# Fitting a minibinder to a PqqD family protein

How does a small protein hold a surface that mixes oily side chains with polar backbone? Nonpolar groups favor burial, but backbone groups shut away from water need hydrogen-bond partners. That is the problem posed by this HPr-rel-A system PqqD family protein from Sphingomonadales.

Target sequence: MIQKYRAAPKDDLIWHDLDSMTLIFHRPSGITHMLADPVPAIIEVMEDAPLSAAEIASRLTASFDVEAGADSENIVLARMEELLALGLVSRVSG

The starting minibinder, 84 residues long: MVLKILKALIKFAEELMEEDGDFAPVEVEGNDEEKIYYIYFRVLAFIESGAPTQSFTAEELLLLLNNPDEVEEIALELEEKENQ

In silico complex, binder last:
Amino acid sequence: MIQKYRAAPKDDLIWHDLDSMTLIFHRPSGITHMLADPVPAIIEVMEDAPLSAAEIASRLTASFDVEAGADSENIVLARMEELLALGLVSRVSG
Amino acid sequence: MVLKILKALIKFAEELMEEDGDFAPVEVEGNDEEKIYYIYFRVLAFIESGAPTQSFTAEELLLLLNNPDEVEEIALELEEKENQ
């Protein structure tokens, strides 16, 4: 089955948008993360439901009017590994 | 510019102190100019090298919040050297 991911619960995050970046405080870890595009958008698109990397990439390209493809999915996958390590995303068991 | 981002981190830390009792106070000991330099260059790397994420502990944010004049002085000095 296709691997899906879930963002950290909304109540666990304090979110502050700036011009060119986003700050997120993660309550369980006590760590503040400074995030560049497209990472904040990756988290936002998972707000309502778990998504696969392909679904995330598709939503990002639709939102920004760019072409979807293997390159966009690979970027999402790389960011997902970082977000998993930070505890901001978790894998959904299949 | 790095200083602008450092000020935003300080402001964010202030807001966390007021709104979230779990932004746990930690001990900030002594003069930690080396840690301020380290934070400066991590912010610089975020801006210049395209790193998608930089992360800061509560201790690091409190260090900035507790030393705002020193943070500004160091950042302005370092930014001025970049322009020479």

All structures and outcomes here are computed, and none has been confirmed by experiment. Each round makes swaps in the parent sequence, the best binder design so far.

## 1. A51F and S55Y

Binder Ala51 grazes target Ala36, while Ser55 hydrogen-bonds to target His33. What is the binding verdict on these swaps? Much weaker binding is predicted, and the parent sequence stays. No reliable pose emerges. Either new ring might crowd the interface.

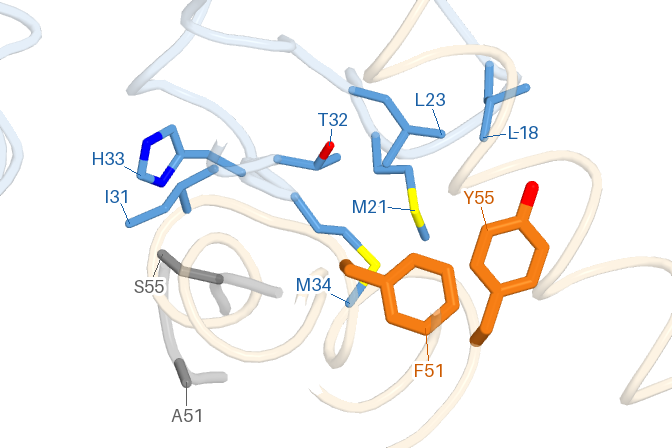
S55Y and A51F laid onto the parent's pose near target Met21, His33 and Met34, with old side chains gray, new ones orange and target residues blue. Each close-up shows one of several predicted models, with close polar atoms joined by dashes; the description keeps to bonds found in a majority of the models.

## 2. F12I and F56W

Binder Phe12 nestles among target His16, Leu23, Ile24, Phe25 and Thr32. Phe56 pairs backbones with target Thr32 and touches Met34. Do the swaps leave binding intact? No, they are predicted to impair it badly. Trp56 keeps its partners, but Ile12 reaches only target His16 and Leu23, probably underfilling the space the ring occupied.

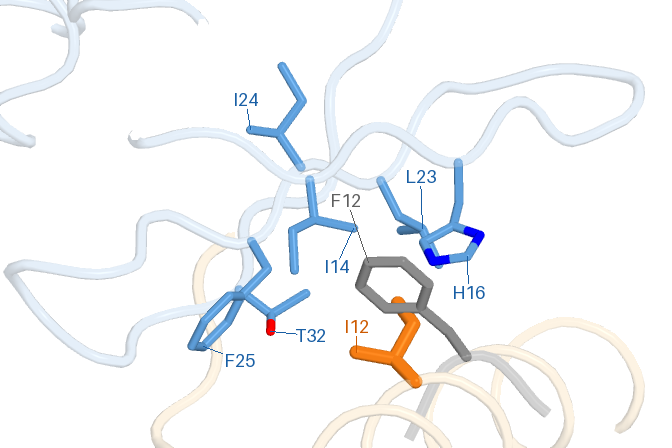
F12I beside target His16, Leu23, Phe25 and Thr32.

## 3. V43I and L61M

Binder Val43 rests against target Met34, and Leu61 against target Thr32. Would this variant hurt the binder's grip? No, the modelled grip improves, and both swaps enter the parent sequence. The partners are unchanged, so the contacts leave the gain unexplained; longer nonpolar side chains may simply fit more snugly.

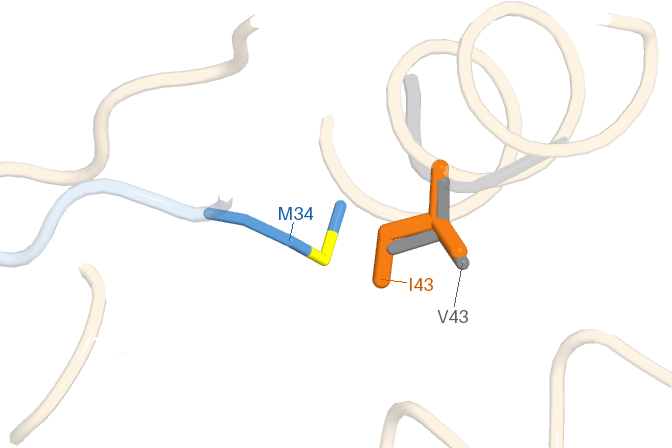
V43I beside target Met34.

## 4. D22P, I47L, T53S and Q54V

Binder Asp22 forms a salt bridge with target Arg27, and Ile47 has no lasting partner. Thr53 touches target Leu35 and Leu86, while Gln54 lies against target Met34 and pairs with its backbone. Is this variant a poorer binder? No, it is predicted to be equivalent, and is not adopted. Pro22 meets target Phe25, Ser53 hydrogen-bonds to target Glu82, and Val54 keeps the backbone bond. Gains plausibly offset losses.

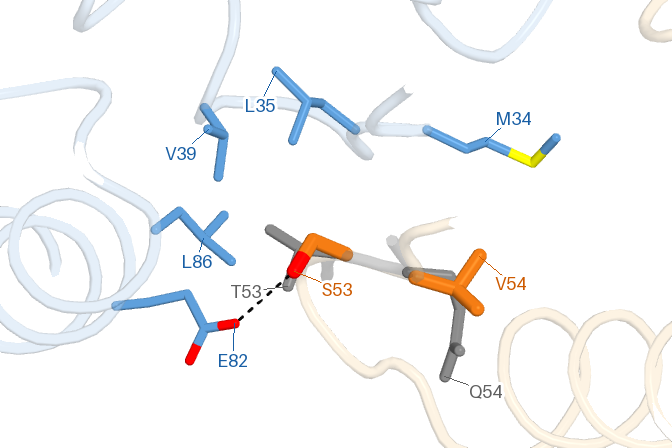
T53S and Q54V near target Met34, Leu35, Glu82 and Leu86.

## 5. I47Q and Q54V

Binder Ile47 makes no steady target contact, whereas Gln54 pairs with target Met34. What is the verdict here? Predicted binding is far weaker, with no dependable pose. Since Val54 was tolerated alongside Leu47, suspicion falls on polar Gln47, which may disturb the binder's own packing.

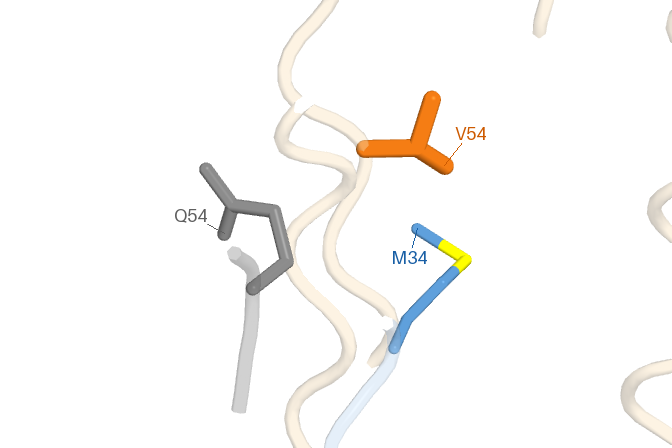
Q54V laid onto the parent's pose beside target Met34.

## 6. T53S and Q54V

Binder Thr53 touches target Leu35 and Leu86, next to Gln54 on target Met34. Does binding survive these two alone? Yes, it is computed to be essentially untouched, and the parent sequence stands. Ser53 only brushes its neighbors, but Val54 retains the backbone bond, which needs no particular side chain.

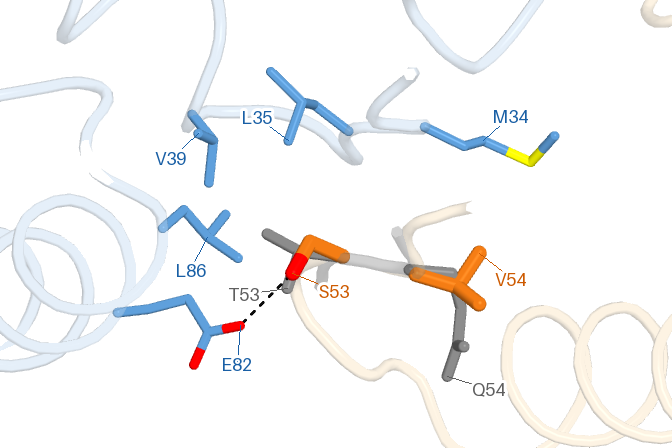
T53S and Q54V near target Met34, Leu35 and Leu86.

## 7. L9I, D20N, S55R and M61Y

Binder Leu9 touches target Leu23, Ser55 bonds to target His33, and Met61 meets target Thr32. Asp20 currently lacks a steady partner. Would these swaps loosen the grip? Yes, drastically, by prediction. No trustworthy pose remains. Ser55 has again given way to something bulky, though any of the four could contribute.

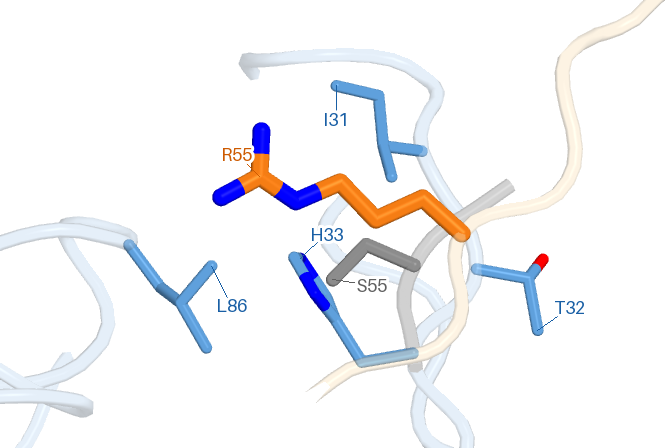
S55R near target Ile31, Thr32, His33 and Leu86.

## 8. D20F and D22N

Binder Asp20 has no regular partner, while Asp22 pairs its charge with target Arg27. Is this a poorer binder than the parent sequence? No, the two are predicted to be alike, so the parent stays. Asn22 loses the salt bridge, while Phe20 settles against target Ile14, Phe25 and Arg27, perhaps compensating through nonpolar contact.

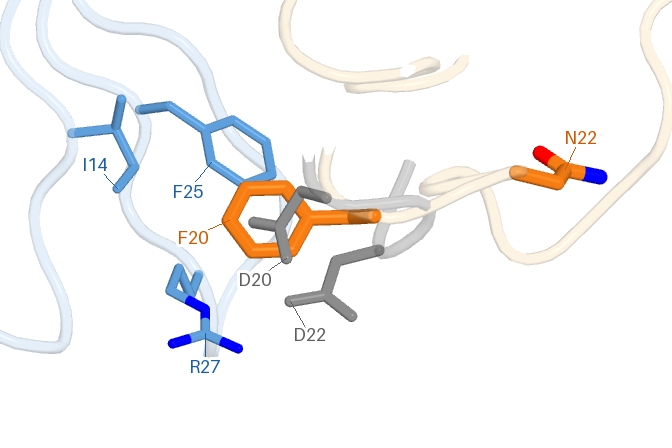
D20F and D22N near target Ile14, Phe25 and Arg27.

## 9. L16F, F23W, F56G and A58S

Binder Leu16 touches target Ile14 and Phe25, and Phe23 also meets that Phe25. Phe56 bonds to target Thr32 and covers Met34; Ala58 pairs backbones with target Gly30. What is the verdict on this set? Far weaker predicted binding, without a credible pose. Glycine removes a ring and makes a strand floppier, while the enlarged residues may crowd target Phe25.

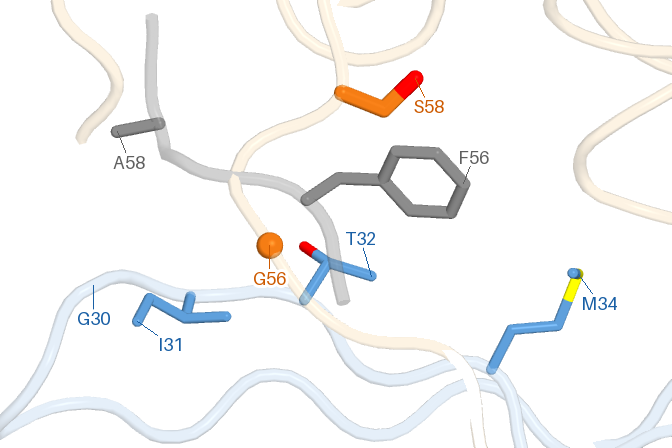
F56G and A58S near target Gly30, Thr32 and Met34.

## 10. F12G and Q54N

Binder Phe12 now contacts target Ile14, His16, Leu23, Phe25 and Thr32, and Gln54 pairs with target Met34. Is binding left intact? No, it is predicted to suffer severely. Asn54 keeps its contacts, but Gly12 merely skims target His16 and Phe25, and binder residues 22, 23 and 58 lose contacts too. The missing ring is the likelier cause.

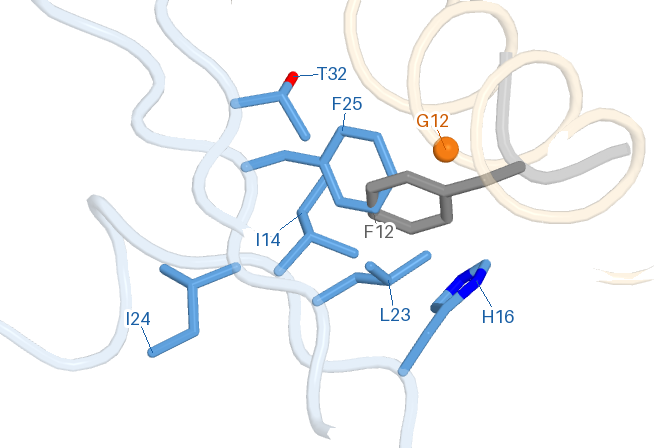
F12G beside target Ile14, His16, Leu23, Phe25 and Thr32.

## 11. L9M, E19L, P25A and E27P

Binder Leu9 touches target Leu23; Glu19, Pro25 and Glu27 have no lasting target partners. Would these swaps hurt the grip? No, it is predicted to strengthen, and all four join the parent sequence. Met9 reaches target Met34, while Leu19 lies against target Ile14 and bonds through its backbone to Arg27. Binder Glu15 gains a hydrogen bond to target His16, although Asp22 loses its salt bridge. Wider nonpolar coverage may explain the gain, but no swap is isolated.

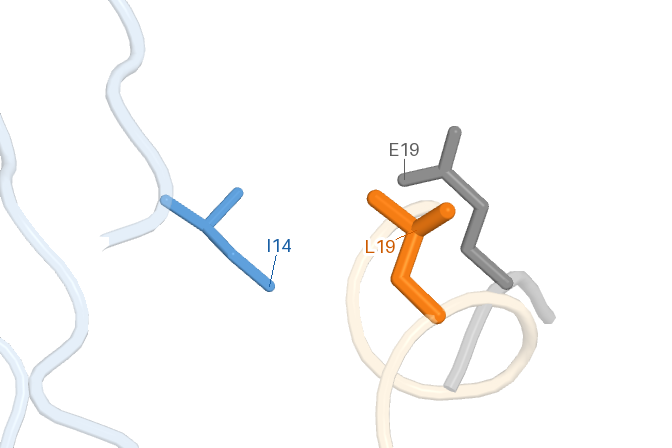
E19L beside target Ile14.

## 12. F12Y, L16F, F46Y and P52V

Binder Phe12 and Leu16 share target Ile14 and Phe25. Phe46 covers target Met21, Met34, Leu35 and Ala36, while Pro52 bonds to that Ala36 and touches Arg79. Is this variant a poorer binder? Yes, much poorer in the prediction. Both tyrosines hydrogen-bond to target backbone but lose nonpolar contacts, and Phe16 loses target Phe25. Val52 keeps its partners. The new bonds apparently cannot repay the disrupted packing.

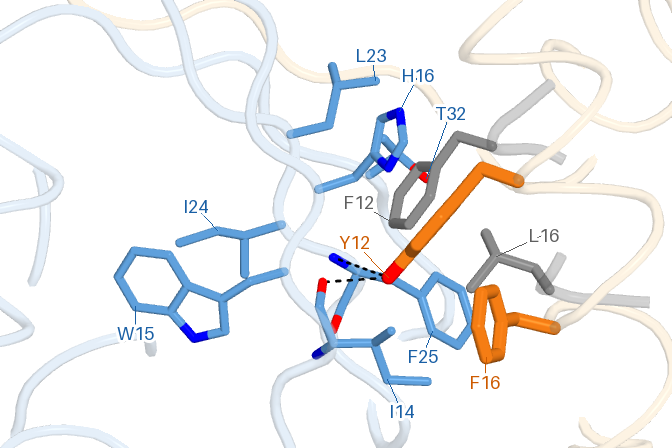
F12Y and L16F near target Ile14, His16 and Phe25.

## 13. G30P and A58S

Binder Gly30 has no steady target contact, and Ala58 pairs backbones with the target's own Gly30. What is the verdict? No real change is predicted, and neither swap is kept. Ser58 adds a second hydrogen bond to that glycine, perhaps worth little because water offers similar bonds.

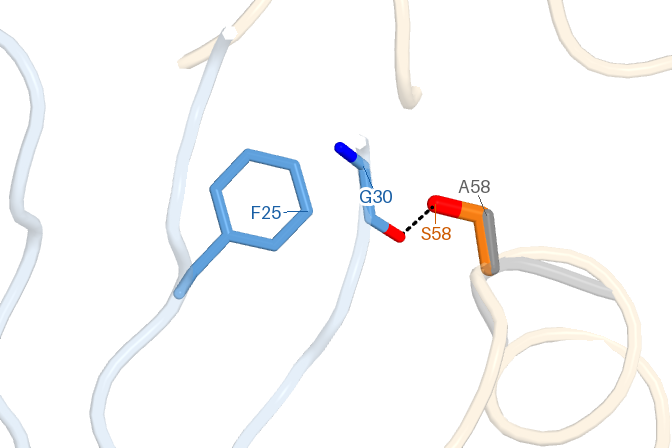
A58S near target Phe25 and Gly30.

## 14. I5S and S55M

Binder Ile5 leans on target Met21, and Ser55 bonds to target His33. Does binding stay intact? No, predicted binding drops steeply and the pose becomes uncertain. Ser5 gives up nonpolar bulk, while Met55 lacks serine's hydroxyl. Either could matter, though this is the third Ser55 replacement to accompany such a collapse.

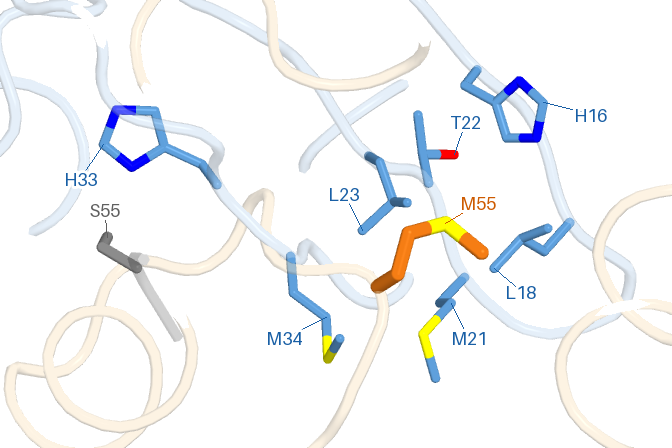
I5S's companion swap, S55M, laid onto the parent's pose near target Met21, Leu23, His33 and Met34.

## 15. K4Q, F12H, L19F and Q54L

Binder Lys4 forms a salt bridge with target Asp19, and Phe12 occupies its five-residue patch. Leu19 engages target Ile14 and Arg27, and Gln54 pairs with target Met34. Would the grip suffer? Yes, it is expected to weaken. The salt bridge and the bond to target Arg27 disappear, and His12 retains only target His16 and Leu23. A smaller, more polar ring probably suits this patch less well.

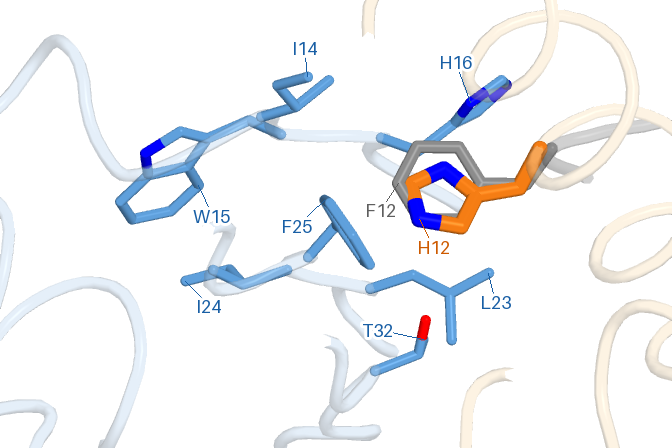
F12H beside target Ile14, His16, Leu23 and Phe25.

## 16. M9A, E15D, I43L and F56W

Binder Met9 and Phe56 touch target Met34, which Ile43 just grazes. Phe56 also bonds to target Thr32, and Glu15 to target His16. Is this a poorer binder? Yes, by a wide predicted margin. Leu43 and Trp56 contact target Met34, but Ala9 and Asp15 lose their former partners, seemingly too short to reach. As in round 2, Trp56 coincides with binder Phe46 losing target Leu35 and Ala36, suggesting the larger ring displaces it.

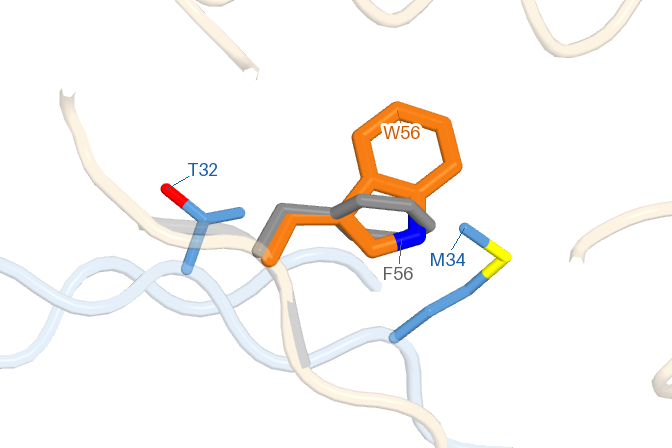
F56W beside target Thr32 and Met34.

## 17. Q54E and E77K

Binder Gln54 pairs backbones with target Met34, while Glu77 has no steady target contact. What is the verdict on these charge changes? Predicted binding is about the same, and the parent sequence stands. Glu54 preserves the backbone bond and Lys77 finds no partner, so both charges probably remain in water.

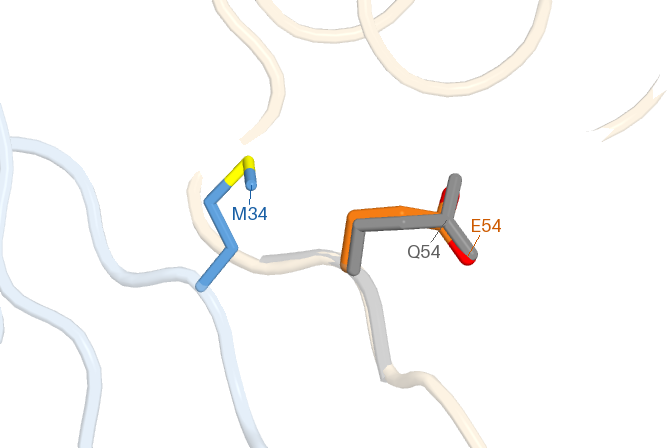
Q54E beside target Met34.

## 18. A51L and Q54V

Binder Ala51 lightly touches target Ala36, and Gln54 bonds to target Met34. Is binding left intact? Yes, essentially unchanged in the prediction, and the swaps are not carried forward. Leu51 still only grazes its partner, while Val54 keeps the bond and adds contact with target Met34. This tolerance of bulk at 51 points toward S55Y in round 1, without proving it.

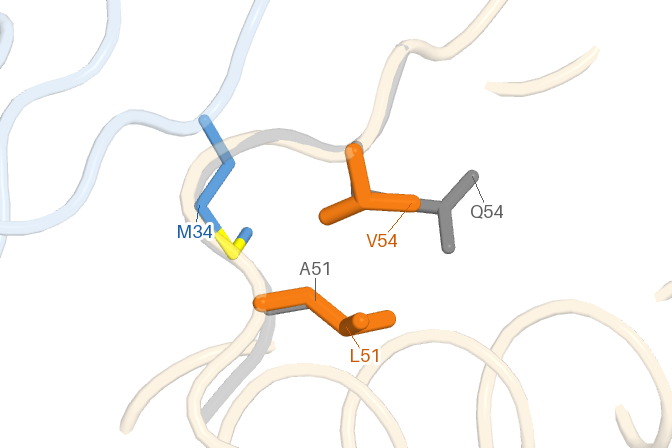
Q54V and A51L near target Met34.

## What this target wants

The best design comes from round 11 and carries V43I, L61M, L9M, E19L, P25A and E27P. Its interface is modelled with confidence, and it is predicted to bind better than the start.

Final sequence: MVLKILKAMIKFAEELMELDGDFAAVPVEGNDEEKIYYIYFRILAFIESGAPTQSFTAEEMLLLLNNPDEVEEIALELEEKENQ

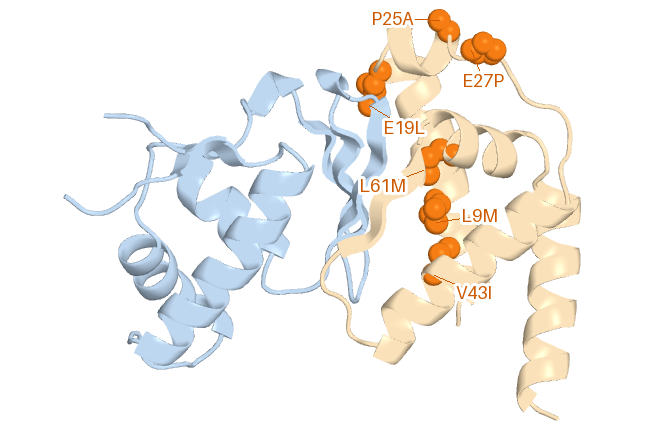
The whole final complex, with the target pale blue, the binder pale orange and side chains that differ from the start as orange spheres.

The predictions favor a binder whose residues 52, 54, 56 and 58 pair backbones with target Ala36, Met34, Thr32 and Gly30. Position 54 accepts varied side chains, whereas 55 appears to need a small hydrogen-bonding one, serine, facing target His33.

Around that strand, they favor well-fitted nonpolar groups: Phe12, Leu16 and Leu19 over target Ile14 and its neighbors, Met9, Phe46 and Phe56 around target Met34, and Met61 against target Thr32. Binder Lys4, Glu15 and Asp20 add polar links to target Asp19, His16 and Arg27.

Since swaps always came in groups, individual blame remains an inference. Still, the predictions argue against replacing binder Phe12, enlarging Ser55 or Leu16, resizing Phe56, making Ile47 polar, or trading close packing for extra hydrogen bonds.